# Side-chain substitutions in a nanobody designed against malate dehydrogenase

A surface of aliphatic side chains and exposed strand backbone poses a double problem: a binder must fit nonpolar shapes while satisfying the peptide groups it buries. The target here, a malate dehydrogenase sequence from leotiomyceta that may represent only part of the enzyme, presented such a site to a nanobody (VHH).

Target sequence: MVKAVVAGASGGIGQPLSLLLKNSPLIDELALYDVVNTPGVAADLSHISSRAKISGHLPANDGAKAAFKDADIIVIPAGIPRNGDLLPMQRAPL

Starting nanobody: EVQLVESGGGLVQPGGSLRLSCAASGFNFDIGTYYWVRQAPGKGLEWVATIINLFDEIYYVDSVKGRFTISRDNAKKSLYLQMNSLRAEDTAVYYCARSNIILPGGPFTGDLFDYRGQGTLVTVSS

Co-folded model of the target and the binder:
């Protein structure tokens, strides 16, 4: 069982990346995380007949905790600040 | 138990070649980001090369481009670094490393890996 998370999933790079990952045979669970729109992006991609179970997450109601729980890989598309401000596991918020 | 074990280091003259190997066990080798990093005597860690297995993306630090080649063999769960045209400044302990963080389209800065091997020494000296 492989869980992947896309942090920044609603951006111009994050959405195509999420589509690519939804179609990957290596992934069983795909969690999308961003400050806006991820439930809608997940709903759109959920119509793809592929292996991965997809979910969308926002910061509200501890959404980051739900998104990153038990993640095997975390994919951060370009356009997310990298100058020390990465995801919470790296000291940096999105 | 997760393990990364480097081998293939040694003493070589400038202009020579070495091939480093990294045997991986205890995790899914097909997933994650794999690195070669090095530490010269008295210096901090320097990122050398990245391979992102999921996207088949490869990146190098500018000082090794054209001389070093990172590769993998998924069946053998092994990572490789072919080092050609070696220079004295390439002298270092070389480590393979893994991270569950994937940064598509950009080089990685070297401090986000969750596993690192014990290292293999490469000495380039006349």
């Amino acid at each position: 069982m492989v869980k992947a998370v896309v942090a920044g999933a609603s951006g111009g790079i994050g959405q195509p990346l999420s589509l690519l990952l939804k179609n990957s045979p290596l992934i069983d669970e795909l969690a999308l995380y961003d400050v806006v729109n991820t439930p809608g992006v997940a709903a759109d991609l959920s119509h793809i007949s592929s292996r991965a179970k997809i979910s969308g997450h926002l910061p509200a109601n501890d959404g980051a905790k739900a998104a990153f729980k038990d993640a095997d890989i975390i994919v951060i598309p370009a356009g997310i600040p990298r100058n020390g401000d990465l995801l919470p596991m790296q000291r940096a918020p999105l | 138990e997760v393990q990364l074990v480097e081998s293939g280091g040694g003493l070589v003259q400038p202009g020579g070649s070495l091939r480093l190997s990294c045997a991986a066990s205890g995790f899914n080798f097909d997933i994650g980001t794999y690195y070669w990093v090095r530490q010269a005597p008295g210096k901090g860690l320097e990122w050398v090369a990245t391979i992102i297995n999921l996207f088949d993306e490869i990146y190098y630090v500018d000082s090794v481009k054209g001389r070093f080649t990172i590769s993998r063999d998924n069946a053998k769960k092994s990572l490789y670094l072919q080092m050609n045209s070696l220079r004295a400044e390439d002298t270092a302990v070389y480590y393979c490393a893994r991270s569950n963080i994937i940064l598509p389209g950009g080089p990685f800065t070297g401090d986000l890996f969750d596993y690192r091997g014990q290292g293999t020494l490469v000495t380039v000296s006349s």

All structures and binding effects were predicted by computation, and none was measured. Residues were numbered sequentially along each chain, without an antibody scheme. Each variant carried one substitution in the binder and was compared with the baseline, the best design up to that point. Substitutions were carried forward only where stated.

## 1. Ile31Val

Ile31 in CDR1 rested against target strand residues Val2 and Ile73. The Ile31Val variant was predicted to bind more strongly than the starting design and became the baseline. Valine kept both contacts and added target Leu26, while binder Asn28 reached target Val2. The smaller side chain may have let the loop settle closer.

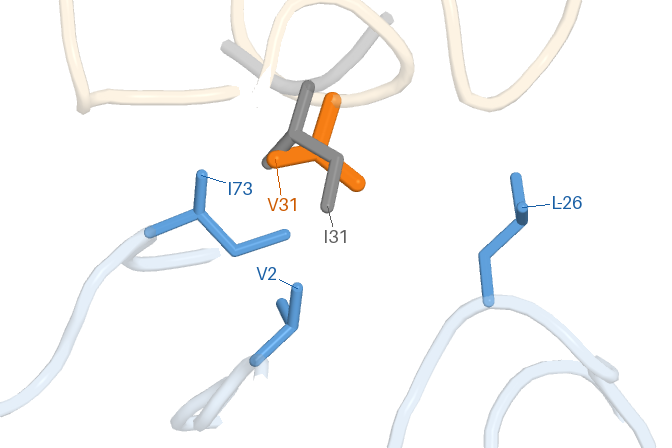
Ile31Val with target Val2, Leu26 and Ile73, showing the old side chain in gray, the new in orange and target residues in blue. These views use one predicted model apiece and draw its polar contacts as dashes; the description keeps to bonds found in a majority of the models.

## 2. Val31Leu

Val31 touched target Val2, Leu26 and Ile73. Given leucine here, the binder was expected to bind worse. Leucine met the same residues, but binder Asn28 lost target Val2, again suggesting that extra bulk held the loop away.

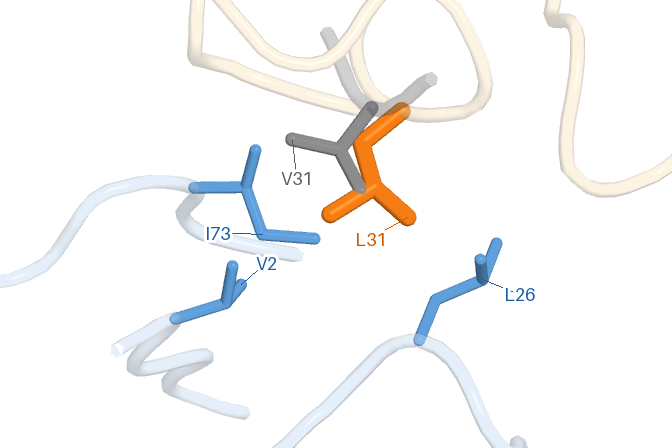
Val31Leu with target Val2, Leu26 and Ile73.

## 3. Asp30Trp

Asp30 in CDR1 lay against target loop residue Leu26. Of the baseline and the Asp30Trp variant, the better predicted binder was the baseline. Tryptophan also touched only Leu26, so its large ring apparently found no additional surface to cover.

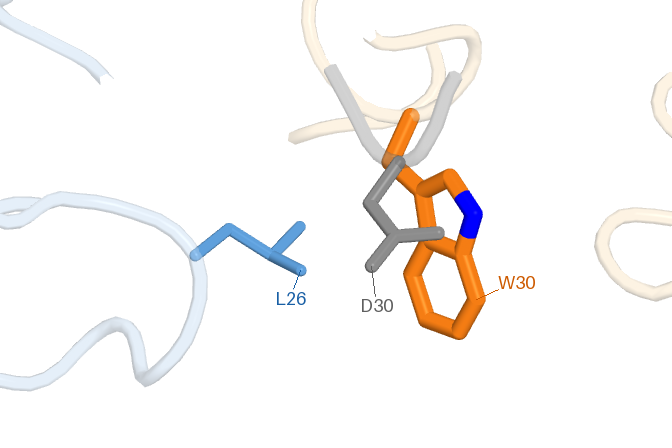
Asp30Trp with target Leu26.

## 4. Ile101Ser

Ile101 in CDR3 contacted target Ile74 and Ile76. With serine here, computed association was strongly disfavored relative to the baseline. No reliable bound arrangement emerged. A small hydroxyl side chain probably could not replace the nonpolar packing between isoleucines.

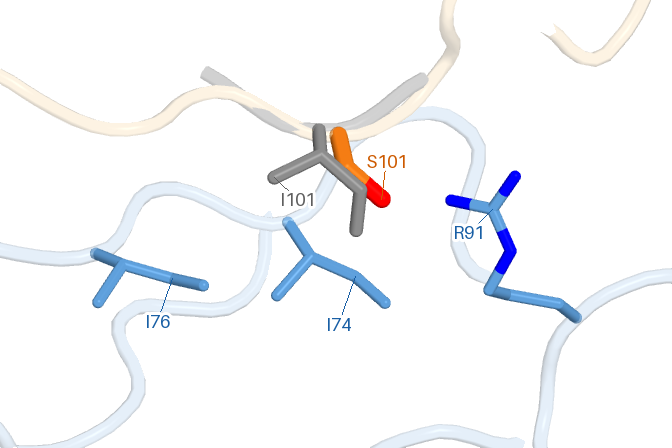
Ile101Ser overlaid on the baseline pose, with target Ile74, Ile76 and Arg91.

## 5. Ile102Phe

Ile102 in CDR3 packed against target Ile73 and Val75, and its backbone hydrogen-bonded to those of target Ile74 and Ile76. Taking on phenylalanine brought a large predicted loss of binding. The complex could not be modelled with confidence. The ring may have been too bulky to allow the backbones to pair.

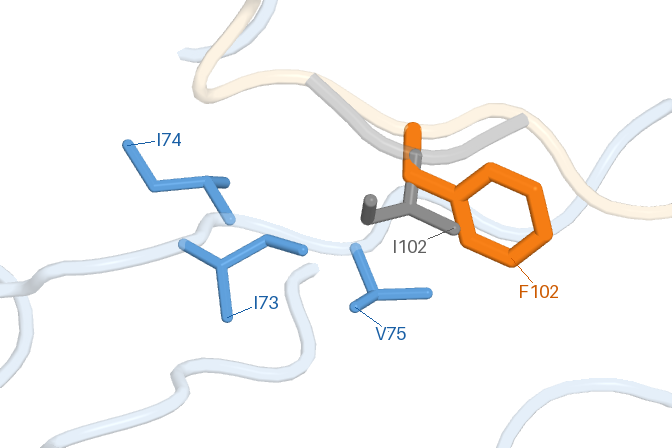
Ile102Phe with target Ile73, Ile74 and Val75.

## 6. Asn100Leu

Asn100 in CDR3 touched target Asp72 and shared a backbone hydrogen bond with target Ile74. In the predictions, the Asn100Leu variant seemed to bind far less strongly than the baseline. Its placement was uncertain. Leucine has the same backbone groups, so the cause may have been a nonpolar side chain beside the aspartate or an altered loop shape.

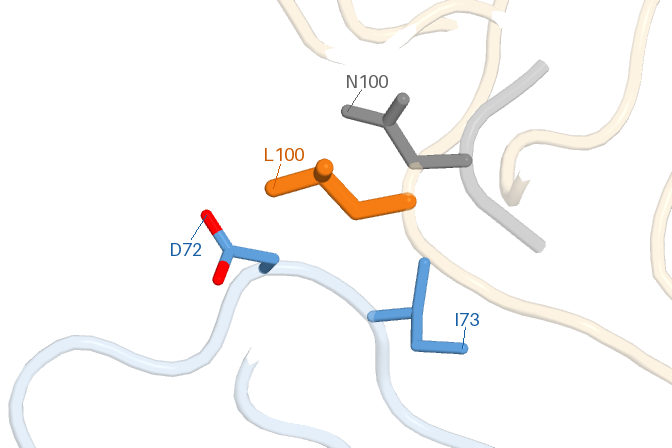
Asn100Leu with target Asp72 and Ile73.

## 7. Ser99Phe

Ser99, near the base of CDR3, made no persistent target contact. Given phenylalanine, the binder was expected to bind far worse. No dependable pose was found. A small residue may have been needed to position the contacting stretch that followed it.

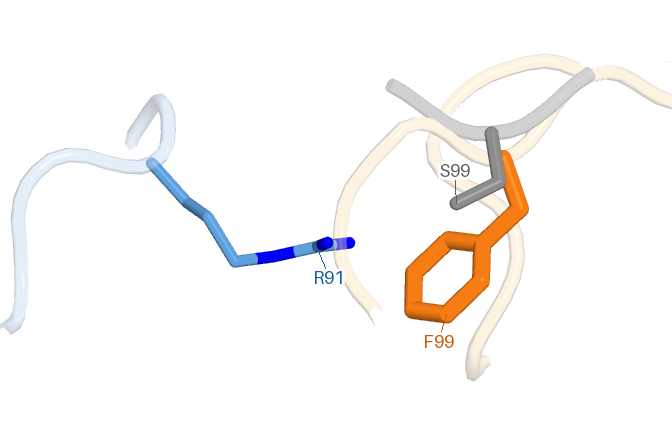
Ser99Phe overlaid on the baseline pose, with target Arg91.

## 8. Leu103Ile

Leu103 in CDR3 leaned on target Ile76. Between the baseline and the Leu103Ile variant, the better predicted binder was the variant, which was carried forward. The binder shifted, and isoleucine only grazed target Ile76 and Ala78, so direct contacts did not explain the gain. Its β-branching may have favored an extended backbone beside the paired segment.

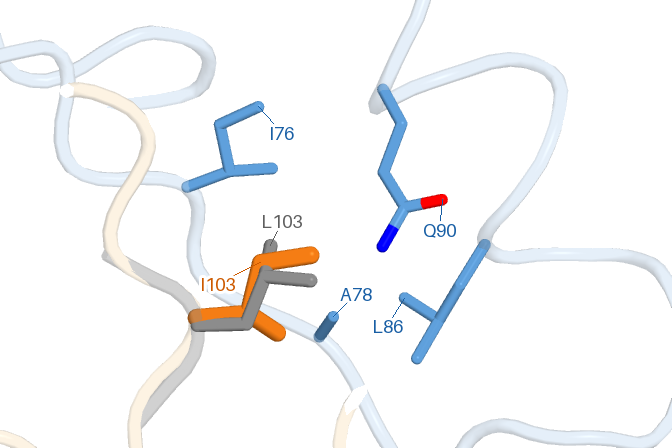
Leu103Ile with target Ile76, Ala78, Leu86 and Gln90, the earlier binder overlaid on the new pose.

## 9. Gly110Gln

Gly110 in CDR3 had no stable partner on the target. With glutamine here, computed association was on par with the baseline, which was retained. Glutamine found no partner either. The pose shifted, separating binder Asn28 from target Val2 and binder Pro104 from target Leu17, at no evident cost.

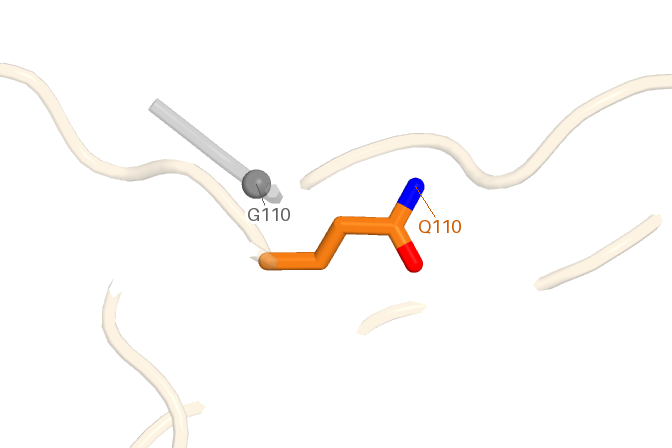
Gly110Gln, the earlier binder overlaid on the new pose, with no target residue near enough to draw.

## 10. Gly106Arg

Gly106 in CDR3 lacked any lasting target contact. Taking on arginine resulted in a predicted loss of binding. Arginine did not engage the target. In the shifted pose, binder Asp111 formed a salt bridge with target Arg82, but binder Phe55 and Pro104 lost target Leu21 and Leu17, respectively. The ion pair apparently did not repay the lost helix packing.

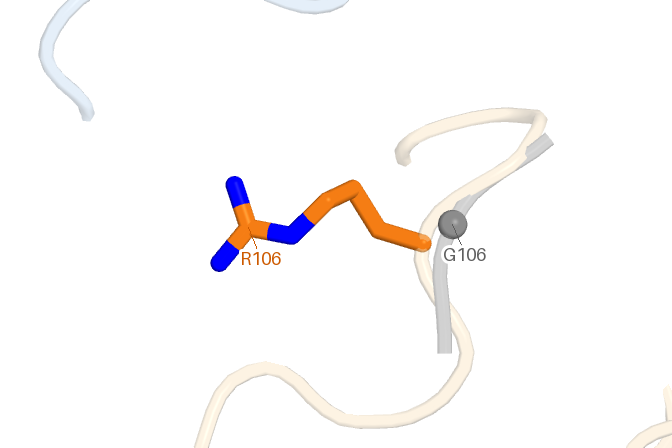
Gly106Arg, the earlier binder overlaid on the new pose, with no target residue near enough to draw.

## 11. Ile102Gln

Ile102 lay against target Ile73 and Val75 while pairing with the backbone of target Ile74 and Ile76. The Ile102Gln variant was modelled as binding far less strongly than the baseline. The pose moved, although all these contacts persisted. Burying an amide among aliphatic groups was probably costly. Together with the phenylalanine result, this suggested that both shape and nonpolar character mattered.

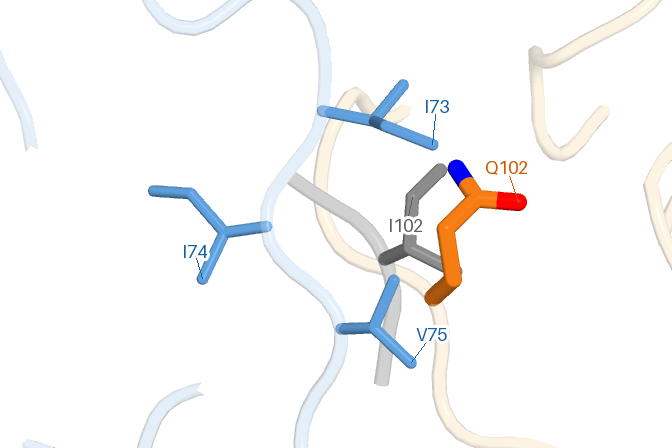
Ile102Gln with target Ile73, Ile74 and Val75.

## 12. Val31Leu

In the baseline containing Ile103, Val31 still touched target Val2, Leu26 and Ile73. Given leucine, the binder was again expected to bind worse. Those contacts survived a shift in pose, but binder Asn28 lost target Val2 and binder Leu54 lost target Leu26. The larger residue seemed to fit at its neighbors' expense.

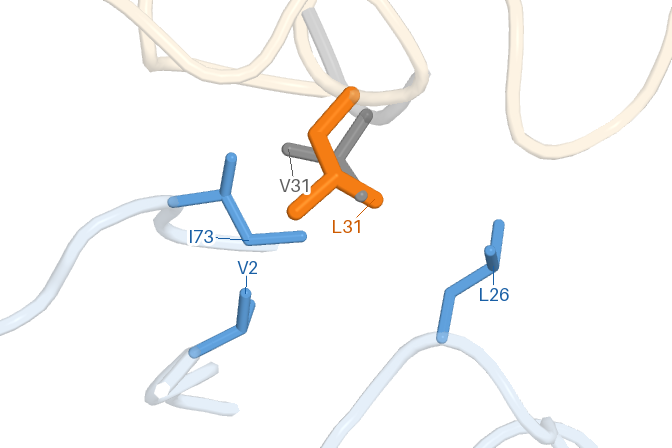
Val31Leu with target Val2, Leu26 and Ile73, the earlier binder overlaid on the new pose.

## 13. Gly105Val

Gly105 in CDR3 made no consistent target contact. Of the baseline and the Gly105Val variant, the baseline was the better predicted binder. Valine reached target Ala78 as the pose changed. Glycine permits backbone angles that valine disfavors, and losing that freedom may have outweighed the added contact.

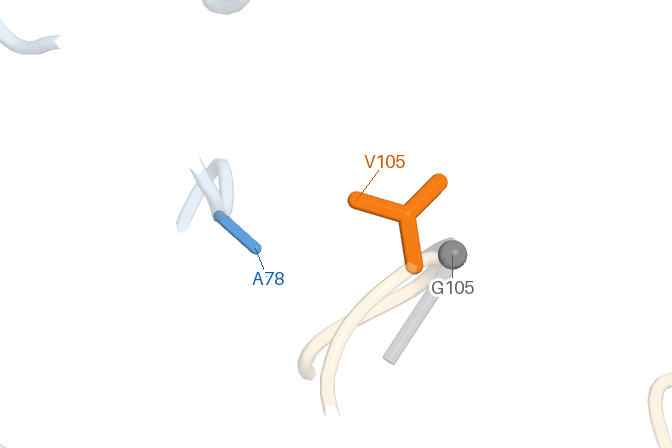
Gly105Val with target Ala78.

## 14. Gly32Tyr

Gly32 in CDR1 had no regular contact with the target. With tyrosine here, computed association was strongly favored, and this variant became the baseline. Tyrosine packed against target Asp72 and Ile73 and hydrogen-bonded to the Asp72 backbone. The binder shifted, and its Leu54 left target Leu26. Covering more surface while satisfying a backbone polar group probably more than compensated.

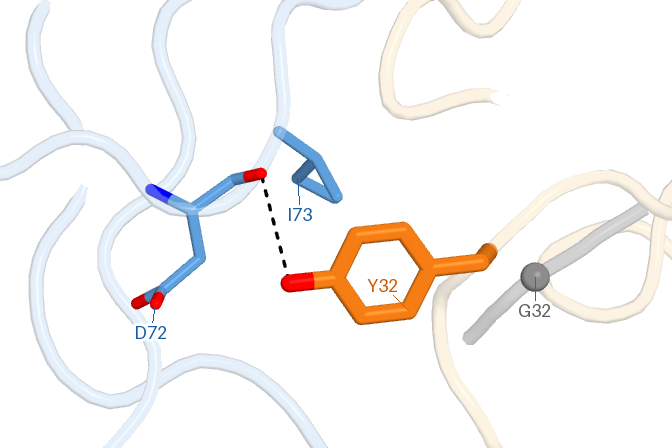
Gly32Tyr with target Asp72 and Ile73.

## 15. Thr109Pro

Thr109 in CDR3 brushed target Leu87. Taking on proline left predicted binding about the same, and the baseline stood. Proline made no sustained contact, and binder Pro104 lost target Val75 as the pose moved. The marginal threonine contact had probably contributed little.

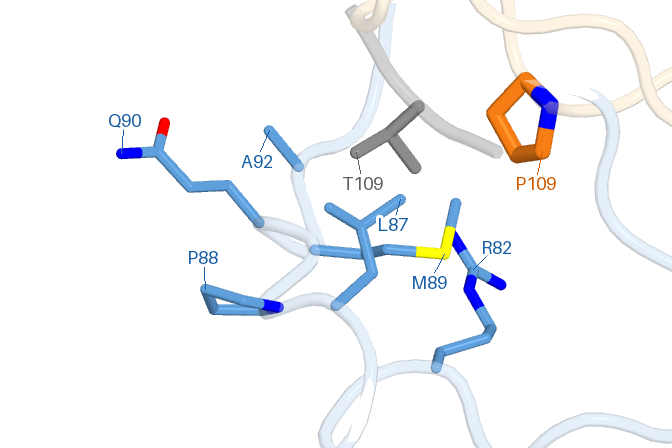
Thr109Pro with nearby target residues including Leu87, Pro88 and Met89.

## 16. Gly106Arg

In the baseline containing Tyr32, Gly106 lightly touched target Gly79. The Gly106Arg variant appeared, by computation, to bind far less strongly. It could not be placed reliably. The penalty exceeded that of the earlier arginine variant, perhaps because this position now lay closer to the target loop.

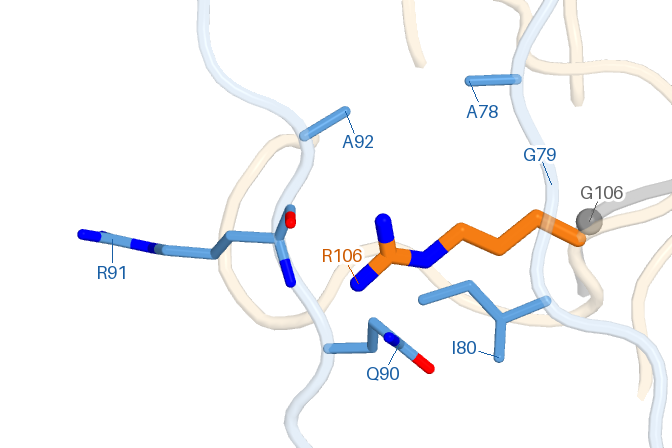
Gly106Arg overlaid on the baseline pose, with target residues including Ala78, Gly79 and Ile80.

## 17. Gly110Gln

Gly110 still had no stable target partner. Given glutamine in the Tyr32 background, the binder was expected to bind far worse. Glutamine stayed unengaged, but binder Tyr32 lost its hydrogen bond to target Asp72, and binder Asn28 and Ile101 lost target Val2 and Ile74, respectively. Since this substitution had earlier been neutral, its effect was probably indirect and dependent on the pose.

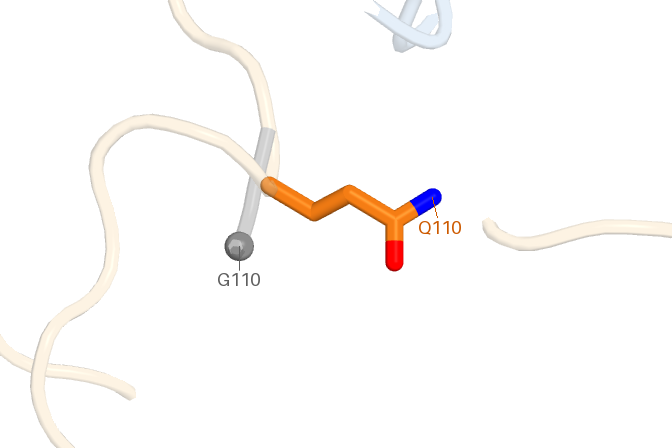
Gly110Gln, with no target residue near enough to draw.

## 18. Gly105Arg

Gly105 remained without a steady target contact. Between the baseline and the Gly105Arg variant, the baseline was by far the better predicted binder. The variant gave no trustworthy complex. As with valine, a side chain may have hindered the bend after binder Pro104.

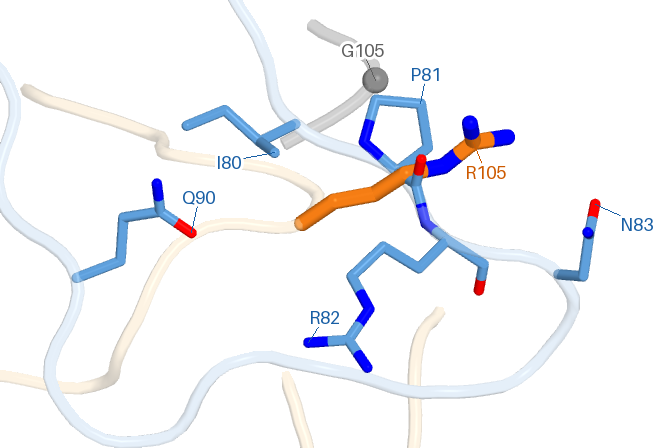
Gly105Arg overlaid on the baseline pose, with target residues including Ile80, Pro81 and Arg82.

## The final design and the target's preferences

The best design combined Ile31Val, Leu103Ile and Gly32Tyr. It was predicted to bind far better than the start, with a confidently modelled interface.

Final nanobody: EVQLVESGGGLVQPGGSLRLSCAASGFNFDVYTYYWVRQAPGKGLEWVATIINLFDEIYYVDSVKGRFTISRDNAKKSLYLQMNSLRAEDTAVYYCARSNIIIPGGPFTGDLFDYRGQGTLVTVSS

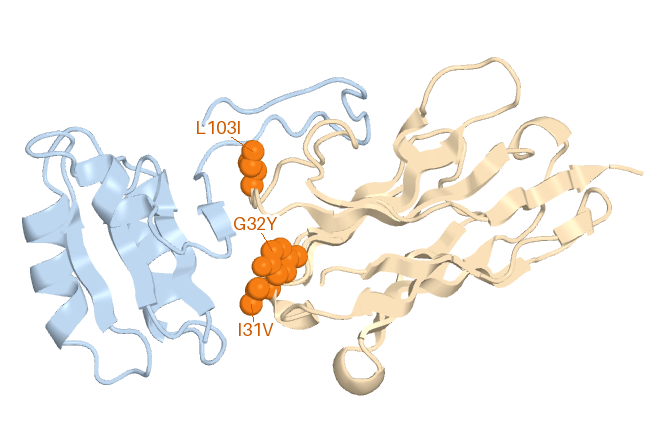
The final complex, with the target in pale blue, the binder in pale orange and side chains differing from the start as orange spheres.

The predictions favored a CDR3 that paired its backbone with target Ile74 and Ile76 through binder Asn100 and Ile102. Isoleucine was preferred at binder positions 101 to 103, with the first two covering the target's aliphatic run from Ile73 to Ile76. In CDR1, compact Val31 suited target Val2, Leu26 and Ile73, while Tyr32 supplied both packing and a hydrogen bond at target Asp72. Binder Leu54, Phe55 and Pro104 together covered target Leu17, Leu21 and Val75, and framework Trp47 met target Leu86, although these nonpolar positions were not varied.

The predictions disfavored polar replacements at binder positions 101 and 102, leucine at 100, and added bulk at 30, 31, 99 and 102. They also favored keeping glycine at 105 and 106, and at 110 once Tyr32 was present, even though these glycines made little or no contact with the target.